The target was a DUF3987 domain-containing protein from Pseudomonadaceae.

Target sequence: MDDGLVQRLQLAVWPDDEQNWNFVDRKPDEVAQERVRKVINDLHLLPETPRRTFRFDEEAQQHFNSWYIDHMQAIRSSEINPSLESHFLKMPQTIAGLALLFELIDGGRETVKLDATLRAIDWVPYLKSHASRLYGSVINAPLIGARTILDRREKLPEPFTPREVRSKKWGGLDTTEAVNEALEVLTMYRLVIGYVIADEKGGRPSRKYVWRKNVS

Starting nanobody (VHH) sequence: QVQLVESGGGLVQAGGSLRLSCTASGRIKNLKYMAWFRQAPGKERDRVSAISANADATWYHDSVKGRFTISRDNAKNTVYLQMNSLKPEDTAVYYCAAAEGYHPLRESNYDYWGQGTQVTVSS

Predicted complex (target, then binder):
């Protein structure tokens, strides 16, 4: 019960690697701990009224809008992958939610004021950098796999099969699915040609690949 | 890579007006805010006013609200501070500053600073 608000906050956005870890931990700040405890207790005492609407005050709204306009223009002017774009399009909701949380922590109960709003906006660079690293590694896996196959093509026979690529146990290419996704990328970029040939010994047909020559 | 040039300072009698200008040049497209700070003799530098580069989001220190107005002319890359009803306590060196971050009230976000212009308000 008393952890539900904190768990829902799931601010998975801790400061990134820029906040270098200090080898000497500080002792807990008893004043800060008491302030945190008080905020948590005050939030648990809020009415259970299901429709609480909080708005930015006029000043906070102007500064949020300034960030929002620039944020949306940057998304439209960049060519980022669809999953990262979807995440950035939802970022205004995340920032507004952070601003509300900061305002509630500060003791405000009517409007979201400028200081809380600006603190929330301060998190944008960290959120973008963190999201870019996460989505880059997950969504770029077929591109990374394709690059690996291309860079190491001299270690493959020609023609070669997906099974022969997988058997090399290269990082990120140790499953049939990962290999096939990477080969699909190479095919899309016209670097390989895939074809099916019946096995000479009467086995199942297999898909084989050859490298496309740089001649028109 | 951003240069800021202030102008418009000077001597004025209490109750008078001055208009400060700050022209930005160089790599200005990443600027998110421009602001005025001031430093009176023997005191720490303090915030006066700020304005966003892409909207009319403004901020004023309580001591200048209603007397000072910040504005910008994007065609000239210039920010203005219209100072009316000046008081002797407004005497300070006024600095133009620019930030690539979105928190206009945090002095450490301001990476670019002008050389300052003196404003003196006589009794």
């Amino acid at each position: 019960m008393d952890d539900g608000l904190v768990q829902r906050l799931q601010l998975a956005v801790w400061p990134d690697d820029e906040q270098n870890w200090n080898f000497v931990d500080r002792k807990p700040d008893e004043v800060a701990q008491e302030r945190v405890r008080k905020v948590i207790n005050d939030l648990h005492l809020l009415p259970e009224t299901p429709r609480r609407t909080f708005r930015f005050d006029e000043e906070a709204q102007q500064h949020f809008n300034s960030w929002y306009i620039d944020h949306m223009q940057a998304i439209r002017s960049s060519e980022i992958n669809p999953s990262l774009e979807s995440h950035f399009l939802k970022m205004p909701q995340t920032i507004a939610g952070l601003a509300l949380l900061f305002e509630l922590i500060d003791g405000g109960r009517e409007t979201v004021k400028l200081d809380a709003t600006l603190r929330a906006i301060d998190w944008v660079p960290y959120l973008k950098s963190h999201a870019s690293r996460l989505y880059g590694s997950v969504i770029n896996a077929p591109l990374i796999g394709a690059r690996t196959i291309l860079d190491r093509r001299e270690k493959l026979p020609e023609p070669f099969t997906p099974r022969e690529v997988r058997s090399k146990k290269w990082g990120g290419l140790d499953t049939t699915e990962a290999v096939n996704e990477a080969l699909e990328v190479l095919t899309m970029y016209r670097l390989v040609i895939g074809y099916v040939i019946a096995d000479e010994k009467g086995g199942r047909p297999s898909r084989k690949y050859v490298w496309r020559k740089n001649v028109s | 890579q951003v240069q800021l040039v202030e102008s418009g300072g000077g001597l004025v009698q209490a109750g008078g007006s001055l208009r400060l200008s700050c022209t930005a040049s160089g790599r200005i497209k990443n600027l998110k805010y421009m602001a005025w700070f001031r430093q009176a003799p023997g005191k720490e530098r303090d915030r006066v006013s700020a304005i966003s580069a892409n909207a009319d989001a403004t901020w004023y220190h309580d001591s200048v609200k209603g007397r000072f107005t910040i504005s910008r002319d994007n065609a000239k890359n210039t920010v203005y501070l219209q100072m009316n009803s000046l008081k002797p306590e407004d005497t300070a060196v006024y600095y133009c500053a620019a930030a690539e971050g979105y928190h206009p009230l945090r002095e450490s976000n301001y990476d670019y600073w002008g050389q300052g212009t003196q404003v003196t308000v006589s009794s």

All structures and binding effects described here were predicted by a model, not measured in a lab.

## Candidate 1: R106Y

R106, in the binder's CDR3, formed a salt bridge with target D122. With tyrosine there, the candidate scored below the starting sequence, which remained the working design. Y106 only grazed target D115, although binder N54 gained a hydrogen bond to target D70. Losing the charge pair with so little in return probably explained the drop.

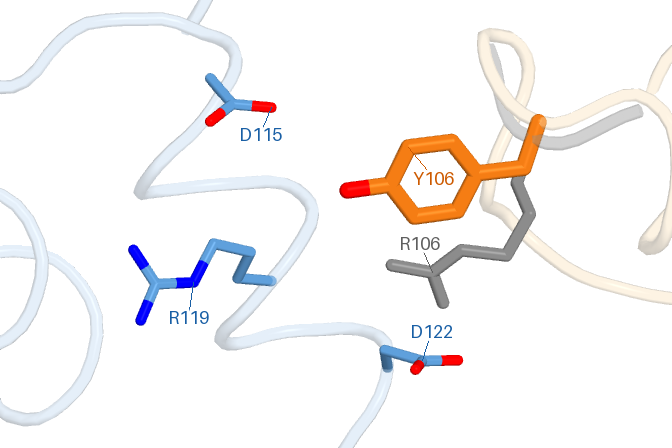
R106Y near target D115, R119 and D122, with the old side chain gray, the new one orange and target residues blue. These views use one predicted model apiece and draw its polar contacts as dashes; the text counts only contacts that most of the models share.

## Candidate 2: Y33S

Y33 in CDR1 lay against target H63 and hydrogen-bonded to it. Predicted affinity fell sharply with serine, and the model could no longer place the binder reliably. Serine keeps a hydroxyl but lacks the ring and its reach, so it probably could supply neither contact.

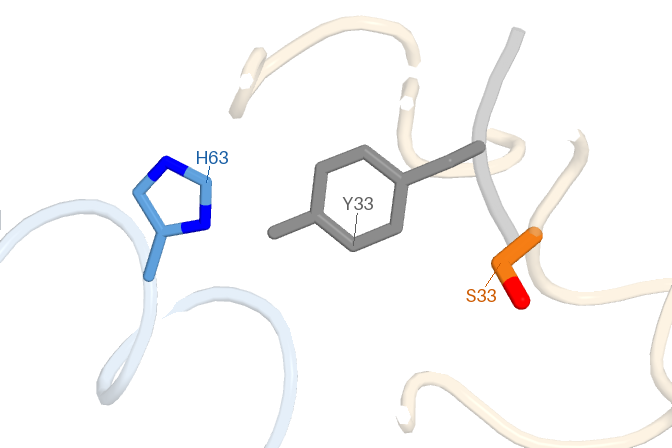
Y33S beside target H63.

## Candidate 3: T58M

This swap put methionine in place of CDR2's T58, which made a backbone hydrogen bond to target H63. The candidate was far inferior by the score and gave no dependable binding geometry. A backbone bond needs no particular side chain, so the contacts offered no explanation, though the β-branched threonine may have helped hold the local shape.

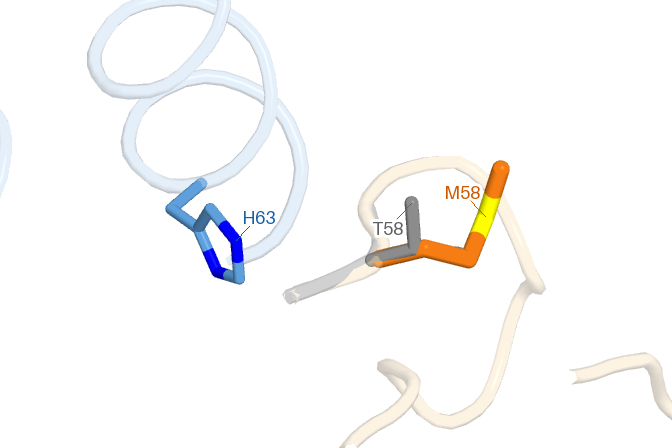
T58M overlaid on the earlier design's pose, with target H63.

## Candidate 4: Y102M

Y102 in CDR3 rested against target W67, D70 and I121 and hydrogen-bonded to D70. Methionine was predicted to destabilize the complex severely, leaving the docking uncertain. A flexible thioether was presumably a poor substitute for a flat ring with a polar tip.

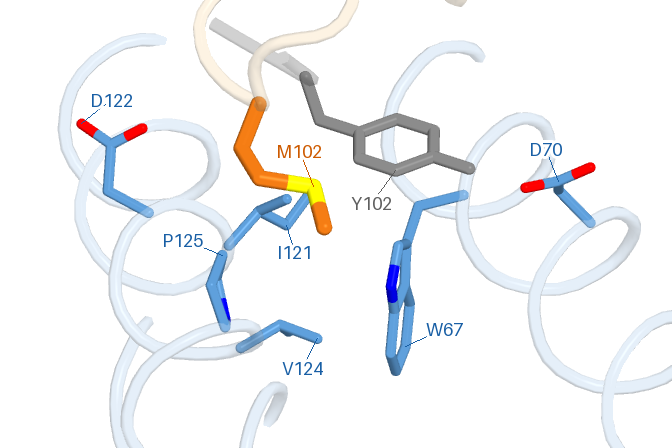
Y102M overlaid on the earlier pose, among target W67, D70, I121 and their neighbors.

## Candidate 5: P104W

P104 in CDR3, which touched only target L118, was swapped for tryptophan. Predicted affinity rose, and this became the working design.

W104 kept the L118 contact and also reached target H63 and L114. In CDR2, D56 gained packing and a hydrogen bond with target S66, and T58 added a backbone hydrogen bond to target Q62. Meanwhile, binder N54 lost its bond to target S66, and binder R106 its salt bridge to target D122. Covering the two leucines with a large ring likely helped outweigh those losses.

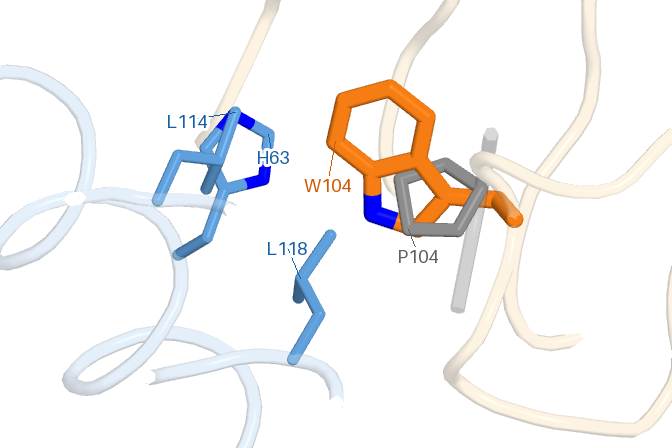
P104W with target H63, L114 and L118.

## Candidate 6: L105K

L105 in CDR3 sat against target D115 and L118. The lysine version scored below the working design. K105 formed a salt bridge with D115 and still touched L118, but binder D56 lost both interactions with target S66, and binder H103 lost contact with target R119. The new charge pair, which carries a desolvation cost, apparently did not repay those losses.

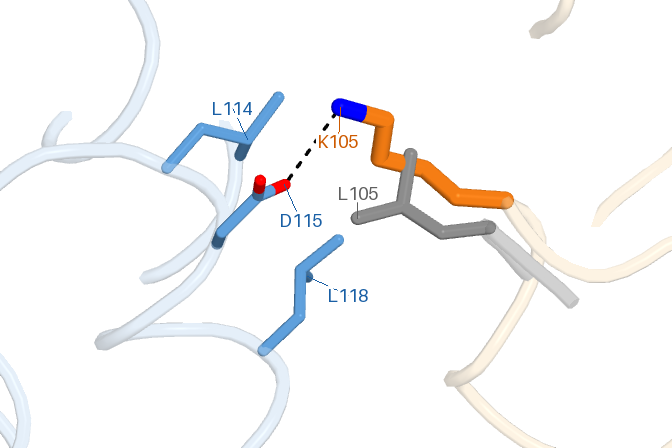
L105K with target L114, D115 and L118.

## Candidate 7: S52Q

S52 in CDR2 made only glancing contact with target S66. Swapping it for glutamine caused a steep fall in predicted affinity. No trustworthy pose emerged to show why, but the longer side chain may have lacked room so close to the target helix.

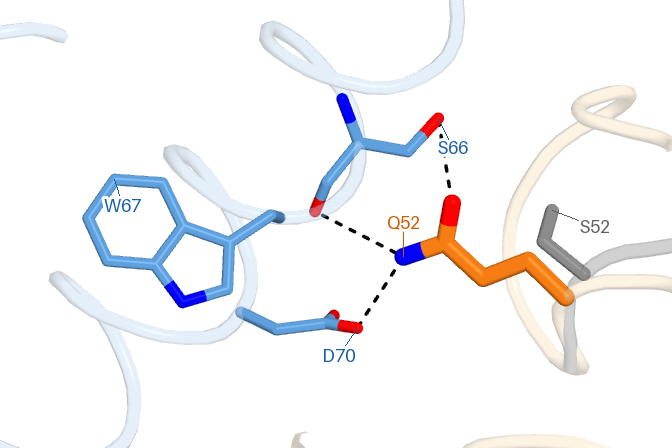
S52Q near target S66, W67 and D70.

## Candidate 8: T58L

Binder T58 now made backbone hydrogen bonds to both target Q62 and H63. Leucine in its place was inferior by the score. Both bonds survived, so the contacts did not account for the result. Like methionine, leucine lacks threonine's hydroxyl and β-branching, either of which might have supported CDR2.

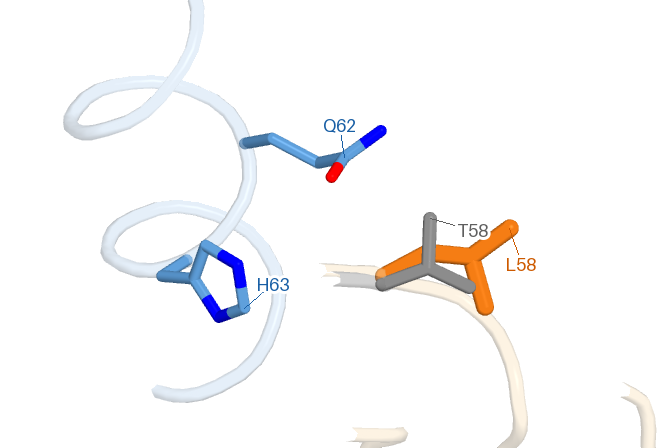
T58L beside target Q62 and H63.

## Candidate 9: D56P

D56 in CDR2 leaned on target S66 and hydrogen-bonded to it. Proline was predicted to destabilize the complex. P56 made no consistent target contact, and binder T58 lost its backbone bond to target Q62. Besides removing a polar group, proline restricts the backbone, which may have shifted the loop.

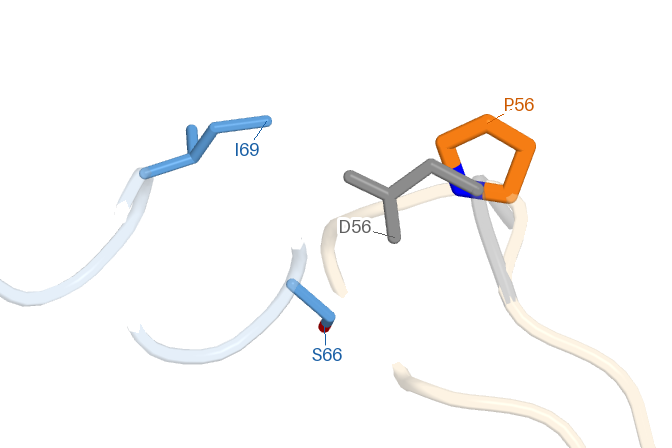
D56P near target S66 and I69.

## Candidate 10: Y102I

In the working design, Y102 contacted target W67 and I121 and hydrogen-bonded to target D70. Isoleucine scored far below it, with no reliable placement of the binder. As with methionine, hydrophobicity alone seemed insufficient here.

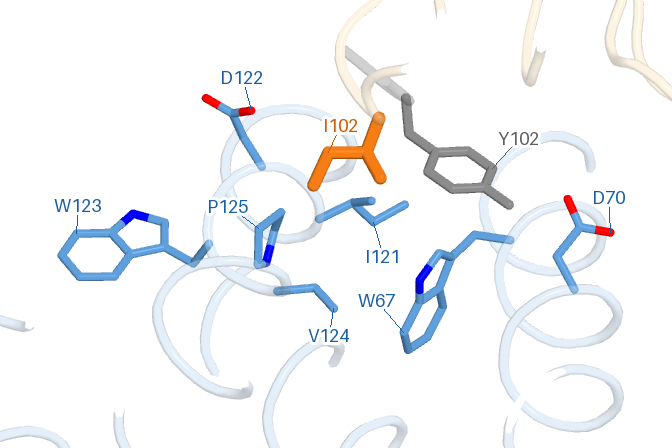
Y102I overlaid on the earlier pose, with target residues including W67, D70 and I121.

## Candidate 11: A57R

A57 in CDR2 was in contact with target Q62 and H63. With arginine, the candidate was far inferior by the score, and the model settled on no convincing complex. A long, charged side chain probably could not fit where a methyl group had met the helix.

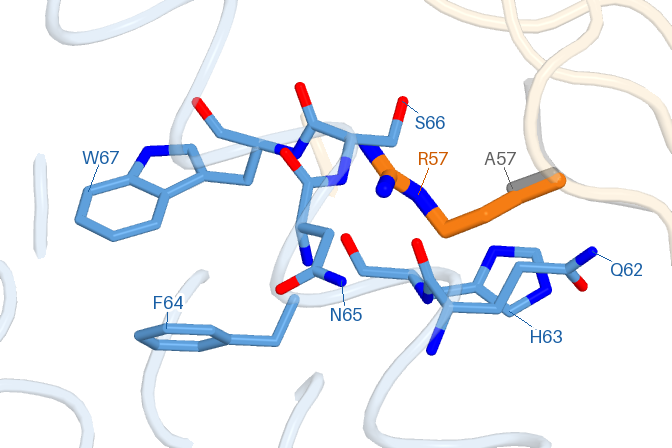
A57R overlaid on the earlier pose, along target Q62 through W67.

## Candidate 12: H103I

H103 in CDR3 touched target L118, R119 and D122. Predicted affinity fell a long way when it became isoleucine. I103 retained only the D122 contact, while binder T58 lost its bond to target Q62 and binder L105 lost contact with target D115. A branched, nonpolar group likely suited this largely charged patch poorly.

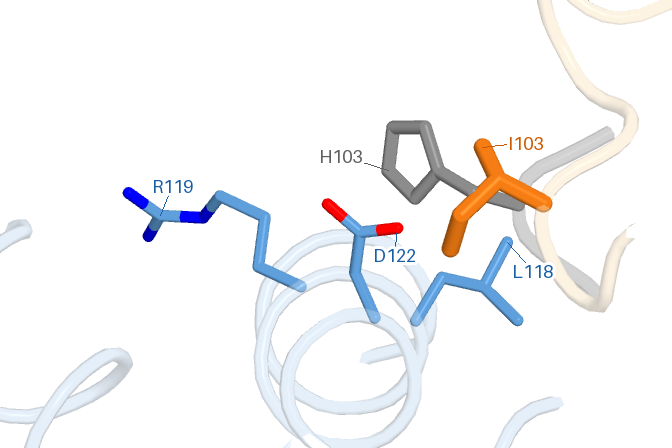
H103I with target L118, R119 and D122.

## Candidate 13: Y102A

Alanine replaced binder Y102, which spanned target W67 and I121 and bonded to target D70. The swap was predicted to destabilize the complex greatly, and the binding mode was again unresolved. Three replacements had now fared similarly, suggesting a need for tyrosine, though none separated the ring's contribution from the hydroxyl's.

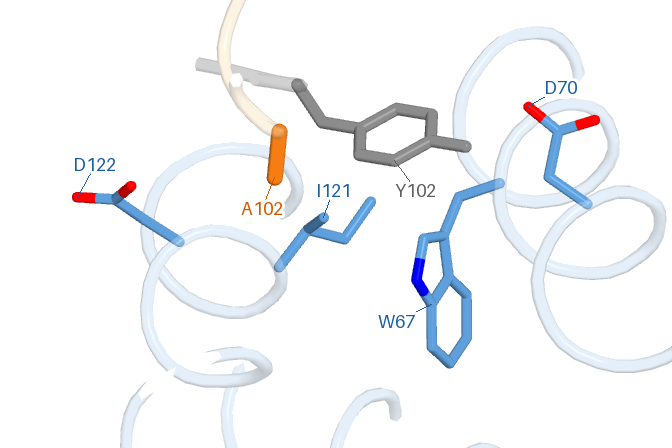
Y102A overlaid on the earlier pose, with target W67, D70, I121 and D122.

## Candidate 14: H103N

Binder H103, still against target L118, R119 and D122, was swapped for asparagine. This candidate scored above the working design and replaced it. N103 gave up R119 but kept the other two contacts and added a hydrogen bond to D122. Binder W104 also gained a hydrogen bond to target H63. An amide can donate a hydrogen bond to a carboxylate, which isoleucine cannot, and that plausibly explained their opposite outcomes.

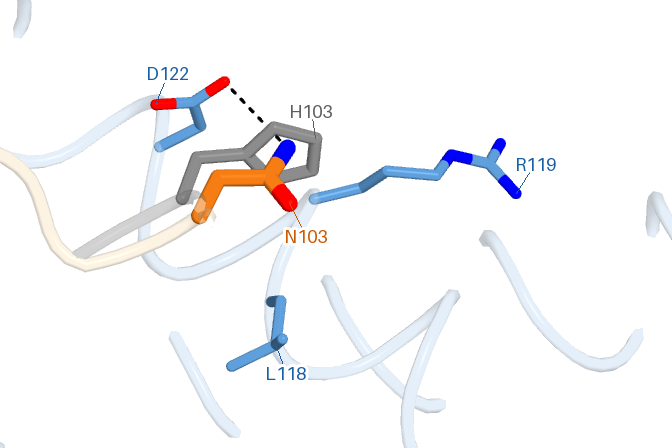
H103N with target L118, R119 and D122.

## Candidate 15: W104F

Binder W104 covered target H63, L114 and L118 and hydrogen-bonded to H63. Phenylalanine proved superior by the score and was carried forward. F104 touched the same three residues without the hydrogen bond, so the contacts alone did not explain the gain. Aromatic packing was probably what both rings offered over proline, and the smaller one may have fitted more easily.

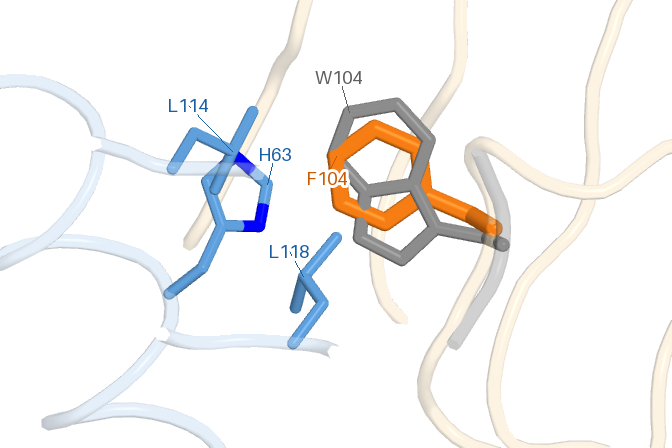
W104F with target H63, L114 and L118.

## Candidate 16: D56T

Threonine replaced binder D56, which had retained its packing and hydrogen bond with target S66. Predicted affinity was essentially unchanged, so the working design kept aspartate. T56 still hydrogen-bonded to S66, and binder S52 and N54 gained bonds to it too, including one from N54 to its backbone. A polar partner for S66 seemed to matter more than charge, and the extra bonds brought no net benefit.

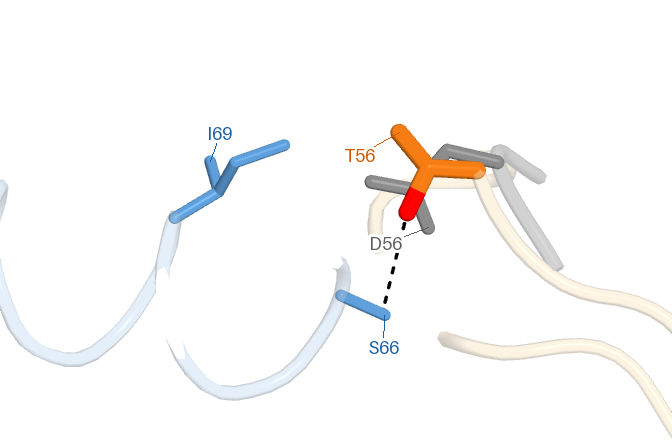
D56T near target S66 and I69.

## The final design and what the predictions favored

The best design was candidate 15, carrying H103N/P104F relative to the start. It scored far above the starting nanobody, and its interface was modelled with confidence.

Final sequence: QVQLVESGGGLVQAGGSLRLSCTASGRIKNLKYMAWFRQAPGKERDRVSAISANADATWYHDSVKGRFTISRDNAKNTVYLQMNSLKPEDTAVYYCAAAEGYNFLRESNYDYWGQGTQVTVSS

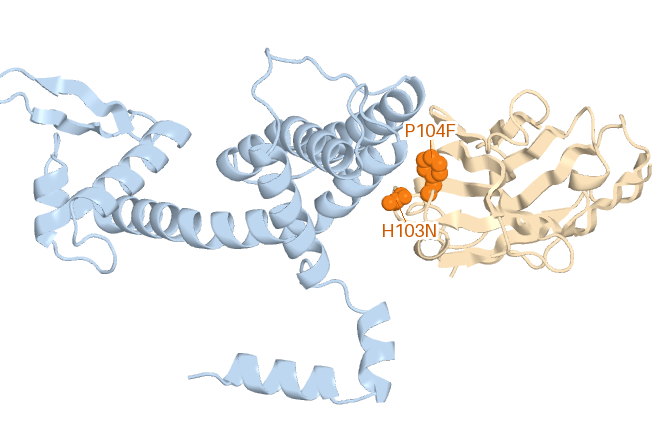
The final complex, with the target pale blue, the binder pale orange and the H103N/P104F side chains as orange spheres.

The predictions favored a binder covering two helical stretches of the target, E59 to D70 and L114 to D122. In CDR3, that meant tyrosine at 102 against target W67, D70 and I121, a small hydrogen-bond donor at 103 for target D122, and an aromatic ring at 104, preferably phenylalanine, across target H63, L114 and L118. Leucine was preferred to lysine at 105, beside target L114, D115 and L118.

In CDR1 and CDR2, they favored Y33 against target H63, aspartate or threonine at 56 for target S66, small residues at 52 and 57, and threonine at 58 with its backbone bonds to target Q62 and H63. Binder N54 and W59 also hydrogen-bonded to target D70 and E59, respectively, but were never varied.

The swaps to avoid, by these predictions, were removing the binder's rings at 33 or 102, lengthening 52, 57 or 58, and placing proline at 56 or isoleucine at 103. Tyrosine at 106 was also disfavored, although the original salt bridge there proved dispensable. Added salt bridges or hydrogen bonds did not by themselves guarantee higher predicted affinity.